Biochemist: What surface does this 78-residue minibinder cover on its target, a bacterial HTH arsR-type domain-containing protein?

The target is: MDQPTVIKVTKALADPTRFGILQAIATHGEQCCGDLAKQFPITQATCSQHLKILAEASLVTMRREGQFNYYTFVPGTFESYQQALSESFINTGISTGSSHLS

The starting binder is: EEEEEEEELDELFDALKRAVEEARDELSPEEIEKMERLMRMAEESAHDIEKRLLAINLLIVRYIRAIVARRERRRRRQ

Modelled complex:
Amino acid sequence: MDQPTVIKVTKALADPTRFGILQAIATHGEQCCGDLAKQFPITQATCSQHLKILAEASLVTMRREGQFNYYTFVPGTFESYQQALSESFINTGISTGSSHLS
Amino acid sequence: EEEEEEEELDELFDALKRAVEEARDELSPEEIEKMERLMRMAEESAHDIEKRLLAINLLIVRYIRAIVARRERRRRRQ
Repeated sequence: MDQPTVIKVTKALADPTRFGILQAIATHGEQCCGDLAKQFPITQATCSQHLKILAEASLVTMRREGQFNYYTFVPGTFESYQQALSESFINTGISTGSSHLS
Repeated sequence: EEEEEEEELDELFDALKRAVEEARDELSPEEIEKMERLMRMAEESAHDIEKRLLAINLLIVRYIRAIVARRERRRRRQ
């Protein structure tokens, strides 16, 4: 995962409501925008905007069925993101070893 | 400015701590220990925004992956 993508995912996760939406999808599986909007004190339009941000960061994927948009968690993105963060953590010297190479 | 971003980060961290606490009995003790270490790192790094953000992002990743893995195990038992 390259640096611009890491930044995009980081920004997508930086909102407490957006984290809650992602959490709901991860916990319950596929959900539509309407059902997600009912679980939070937000409008359906605001929920759709949050889901768009998550989808643009490849954290969820959307499929359309009839009049409903359904969102599913994308696990591969998190695997790549975790690896990139671990490499960044090592490269920034946050590890306890000062002489180690990545 | 930066104070507003710091307040949003604090709100996110608070939500994340609550999420982990609610899932404590559902997740493995090993994953909970790793999450608790990241929570402590975030709290100890209140004066280093980059280190705090890194700890919080790693915590998010571990939490979500653990929840997804638990959901997948329940579905496979059928």

Structural biologist: A largely helical, hydrophobic one. Binder helix 1 lies against target A14, P16 and F19, helix 2 reaches target F89, and helix 3 runs across target L85, Y81, F78 and F73. All the structures and binding outcomes here are computed estimates, and none has been measured.

Biochemist: Call the best design so far the parent, with every edit made in the binder. M41, in helix 2, rests on target F89. Is M41P likely to hurt the interaction?

Structural biologist: Yes, it is predicted to hurt, so the parent stays. P41 touches target I94 instead, and binder R65 loses its salt bridge to target E79. Proline lacks a backbone amide hydrogen and probably disturbs the helix.

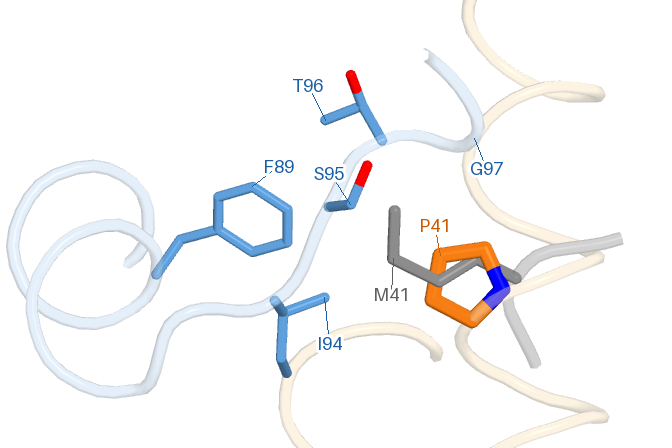
M41P near target F89 and I94, with the old side chain gray, the new one orange and target residues blue. These views use one predicted model apiece and draw its polar contacts as dashes; the text follows the consensus of the predictions, so the two can differ.

Biochemist: V68, in helix 3, touches target A26 and F73. If the parent acquires V68Y, which way does binding move?

Structural biologist: Upward, in the prediction, and this mutant becomes the parent. Y68 keeps both contacts and reaches target P75. The larger ring probably covers more nonpolar surface, outweighing a lost hydrogen bond from binder R71 to the backbone of target A26.

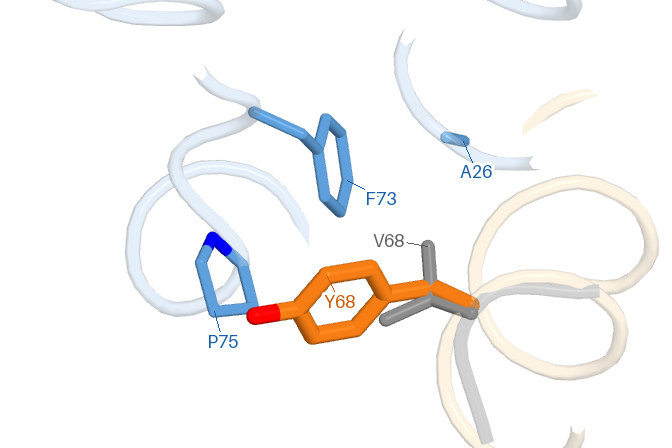
V68Y beside target A26, F73 and P75.

Biochemist: E50, in helix 3, has no lasting contact with the target. Is E50I affinity-enhancing, affinity-reducing or affinity-neutral?

Structural biologist: Affinity-reducing, as modelled, so E50 stays. Isoleucine finds no steady partner either, and binder M41 loses contact with target F89. The effect may be indirect, since contacts at position 50 don't explain it.

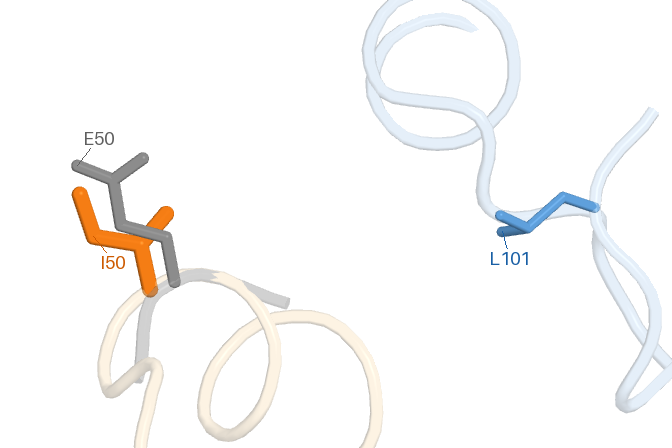
E50I shown with target L101.

Biochemist: L16, in helix 1, leans on target F19. Would L16A harm the interaction?

Structural biologist: No, predicted binding stays about the same, and the parent is kept. A16 only grazes target F19, but neighbouring binder A15 now meets that ring, which may offset the loss.

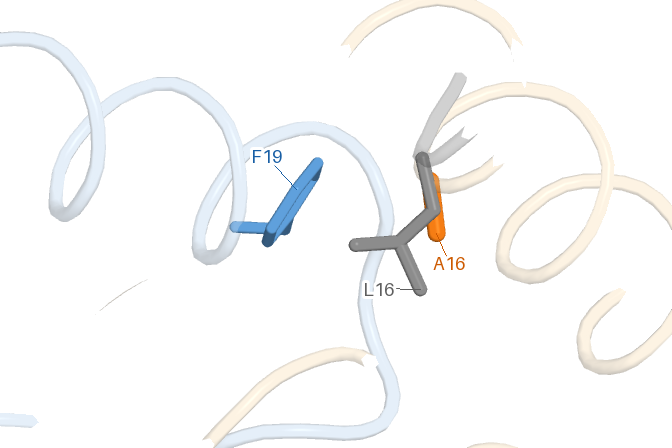
L16A next to target F19.

Biochemist: R65, in helix 3, lies against target F78 and E79 and hydrogen-bonds to target Q82. Where would R65Q take binding?

Structural biologist: Probably nowhere; the prediction is about flat, so R65 remains. Glutamine retains only the contact with target F78, suggesting that arginine's charge and hydrogen bond add little.

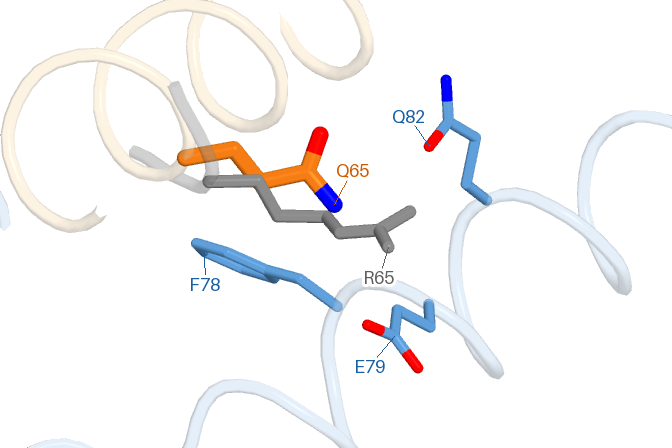
R65Q with target F78, E79 and Q82.

Biochemist: Binder Y68 covers target A26, F73 and P75. How would you categorise Y68F?

Structural biologist: Affinity-neutral, by the prediction, and the parent keeps tyrosine. Phenylalanine touches the same residues without a hydroxyl, so the advantage over valine likely comes from the ring.

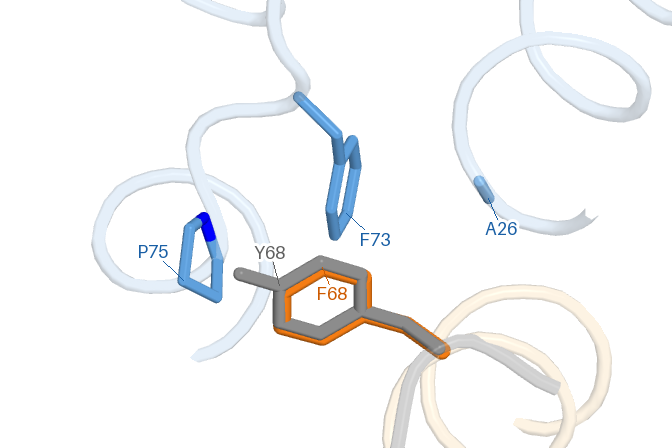
Y68F against target A26, F73 and P75.

Biochemist: Back to binder R65, which contacts target F78, E79 and Q82. Is R65W likely to hurt?

Structural biologist: Yes, computed binding weakens, and the edit is dropped. W65 touches target P75, F78 and E79 but lacks the hydrogen bond, while binder Y68 leaves target A26. Glutamine gives up that bond without an apparent cost, so crowding by the bulky indole is the likelier cause.

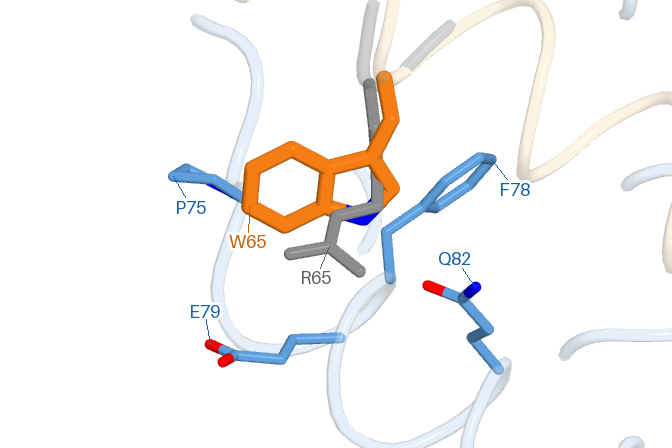
R65W among target P75, F78, E79 and Q82.

Biochemist: E8, in helix 1, just brushes target A14 and P16. Suppose the parent gains E8R: which direction does binding go?

Structural biologist: Upward, the prediction says, so E8R joins V68Y in the parent. R8 settles against target P16, although binder L58 loses contact with target F89. Replacing a negative charge with a positive one near target D15 probably helps too.

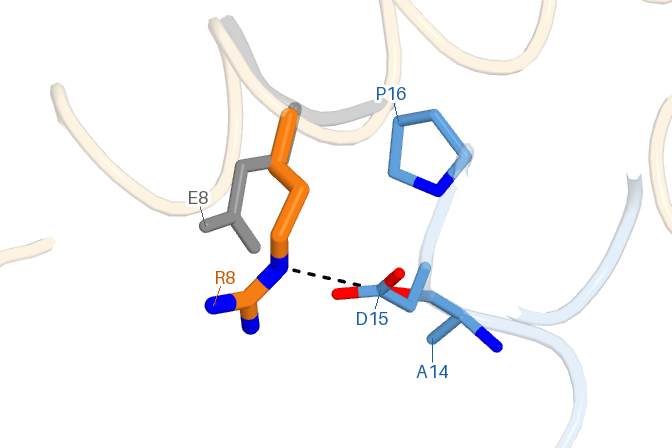
E8R near target A14, D15 and P16.

Biochemist: Binder L16 still rests on target F19. Does L16M count as enhancing, reducing or neutral?

Structural biologist: It reduces predicted affinity, so leucine stays. M16 also touches target F19, and the contacts offer no clear explanation. Since alanine is tolerated, the trouble may lie in accommodating a longer, more flexible chain.

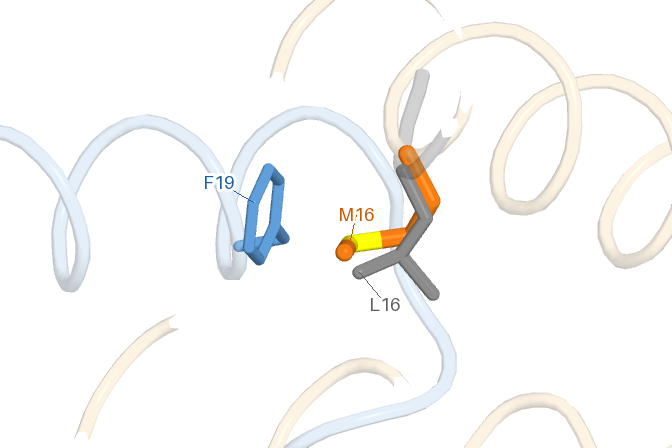
L16M beside target F19.

Biochemist: L12, in helix 1, sits among target A14, P16 and F19. Would L12Y damage the interaction?

Structural biologist: Yes, the predicted loss is large, and the parent stands. Y12 keeps those neighbours, adds target D15 and hydrogen-bonds to the backbone of target L13. However, binder R8 and E11 lose target P16, and binder A19 loses target F19. The bigger ring seems to wedge the rest of helix 1 away.

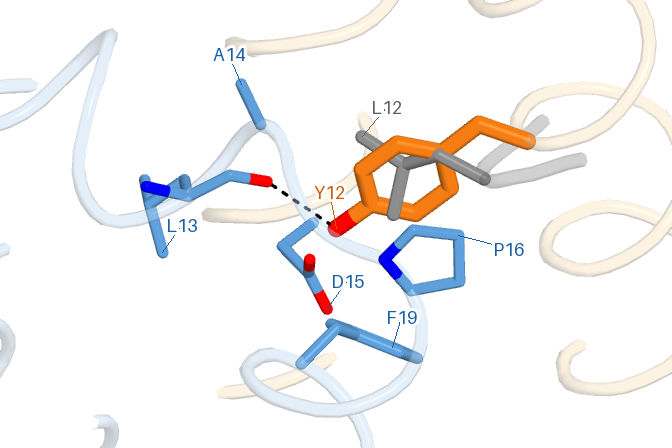
L12Y with target L13, A14, D15, P16 and F19.

Biochemist: I64, in helix 3, occupies a pocket of target F19, L22, Q23, F73 and F78. Which way would I64L move binding?

Structural biologist: Upward, as computed, making this mutant the parent. L64 touches the same residues, while binder R65 loses a salt bridge to target E79 and binder Y68 loses target A26. Those changes don't explain a gain. Leucine branches farther from the backbone, so it may suit the pocket's shape or the helix better.

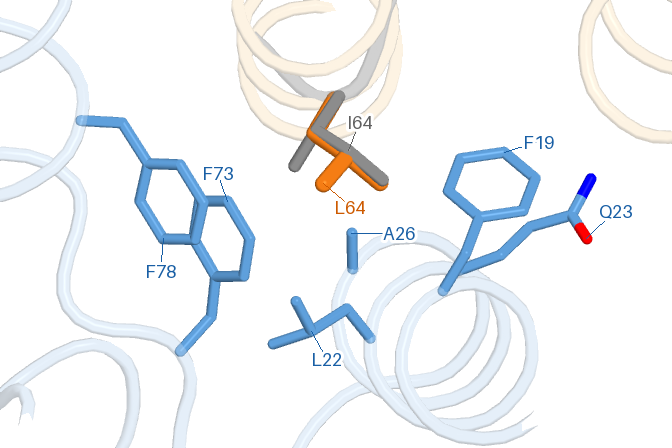
I64L amid target F19, L22, Q23, F73 and F78.

Biochemist: With binder L64 now in that pocket, which category does L64Y fall into?

Structural biologist: Strongly affinity-reducing, in the prediction, so L64 is retained. Y64 keeps the pocket contacts, adds target A26 and hydrogen-bonds to the backbone of target F19 and Q23. Yet binder R8 loses target P16, and binder R65 loses target F78 and E79. Tyrosine probably overfills the site and shifts the binder.

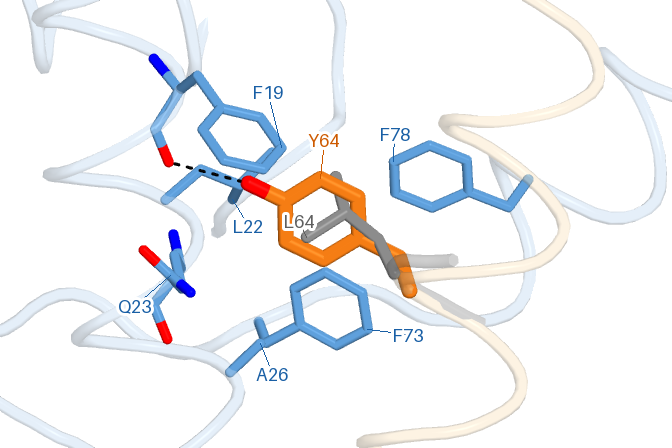
L64Y with target F19, L22, Q23, A26, F73 and F78.

Biochemist: In this parent, binder M41 touches target F89 and T96. Is M41L likely to weaken binding?

Structural biologist: No, it is expected to stay about level, and the parent is unchanged. L41 keeps target F89 and trades target T96 for I94. Leucine favors helices, which fits the idea that proline's problem lies in the backbone.

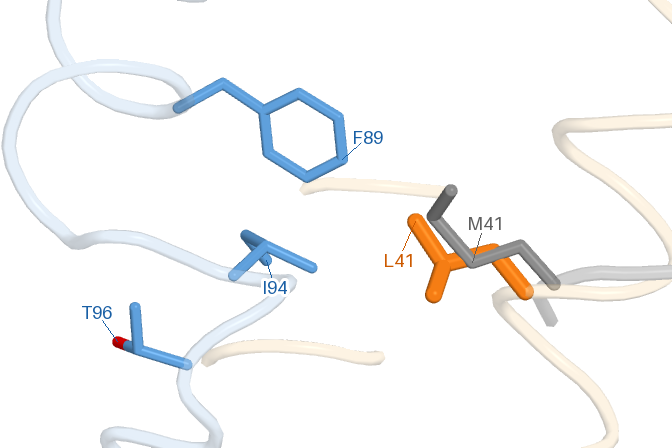
M41L near target F89, I94 and T96.

Biochemist: L54, in helix 3, lies on target L85 and F89. If the parent takes on L54M, where does binding go?

Structural biologist: Hardly anywhere, as modelled, so L54 stays. M54 holds target F89 and exchanges target L85 for S88. This patch seems to accept either hydrophobic shape.

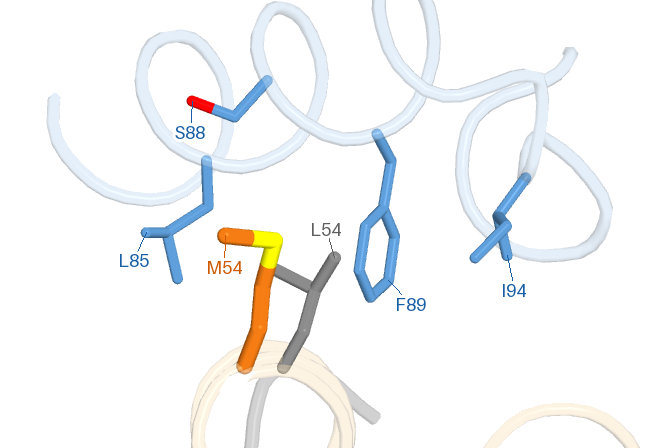
L54M alongside target L85, S88 and F89.

Biochemist: Binder L64 is surrounded by target F19, L22, Q23, F73 and F78. Categorise L64E.

Structural biologist: Affinity-reducing by a large predicted margin, and it is not kept. This mutant has no reliably predicted placement, so its contacts can't be described. Burying a carboxylate among mostly nonpolar side chains is likely costly, because it must shed water with no countercharge to meet.

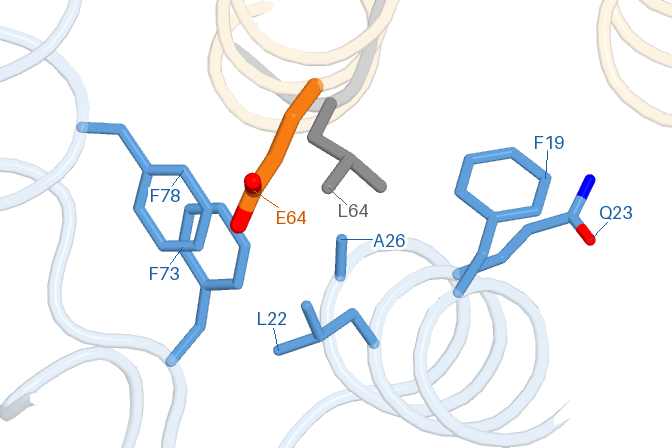
L64E, overlaid on the parent's pose, with target F19, L22, Q23, F73 and F78.

Biochemist: Consider binder M41 again, against target F89 and T96. Would M41Q hurt?

Structural biologist: No, predicted binding is much the same, and methionine remains. Q41 makes no persistent target contact, and binder K51 loses target I94. The packing at position 41 therefore looks dispensable, provided the residue suits a helix.

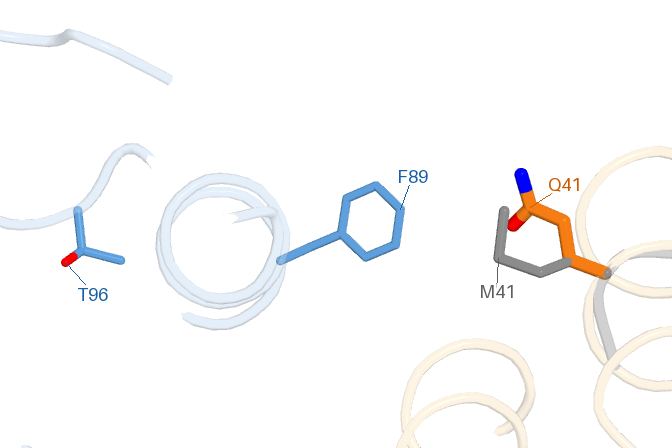
M41Q shown with target F89 and T96.

Biochemist: Binder L64 sits against target F19, L22, Q23, F73 and F78. In which direction would L64R send binding?

Structural biologist: Steeply downward, by the prediction, so the parent holds. The modelled arrangement is too uncertain to assign contacts. With both charges faring badly, the likely problem is burying a charge at all, perhaps compounded here by arginine's length.

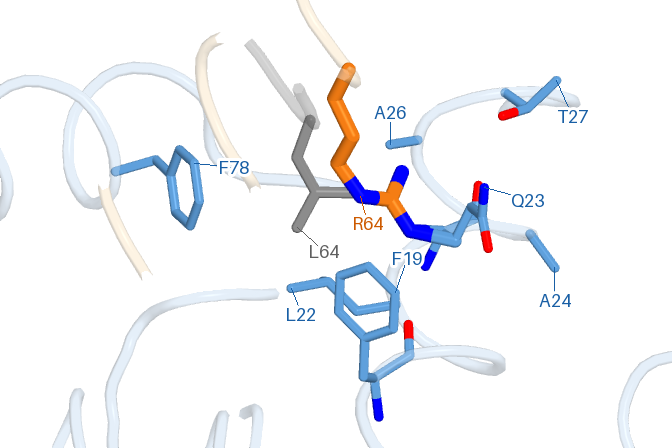
L64R with target F19, L22, Q23, A26 and F78.

Biochemist: Which design is the best overall?

Structural biologist: The one carrying E8R, I64L and V68Y. It is predicted to bind far better than the start, with a confidently modelled interface in which binder R8 forms a salt bridge to target D15.

Its sequence is: EEEEEEERLDELFDALKRAVEEARDELSPEEIEKMERLMRMAEESAHDIEKRLLAINLLIVRYLRAIYARRERRRRRQ

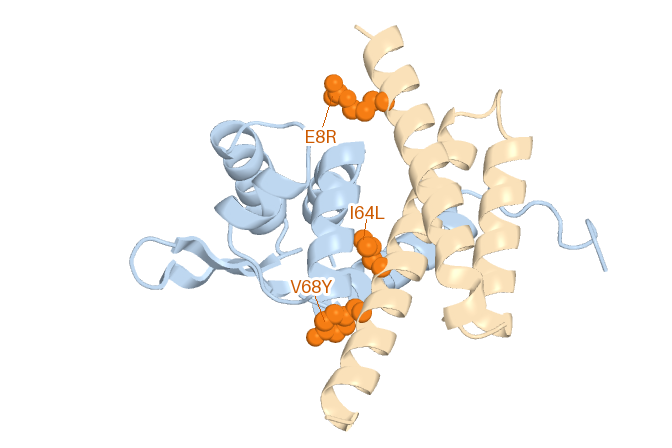
The whole final complex, with the target pale blue, the binder pale orange and the side chains changed by E8R, I64L and V68Y as orange spheres.

Biochemist: So what does this target want from a binder?

Structural biologist: The predictions favor a closely fitted hydrophobic core around target F19. Binder position 64 does best with leucine, less well with isoleucine, and very poorly with tyrosine or either charge. Binder position 12 likewise prefers leucine to tyrosine. Binder I60, V61 and Y63 extend that core across target L13, F19, Q23, F78 and Y81, though no mutant tests them.

At the edges, the predictions favor an aromatic ring at binder position 68, reaching target F73 and P75, and arginine at binder position 8, beside target D15 and P16. Other binder positions are more forgiving: 41 accepts leucine or glutamine, 54 methionine, 16 alanine and 65 glutamine.

They disfavor proline at binder position 41, tryptophan at 65, methionine at 16 and isoleucine at 50. Above all, they argue against charge or excess bulk in the core, where even new hydrogen bonds appear not to repay the disturbance to the surrounding fit.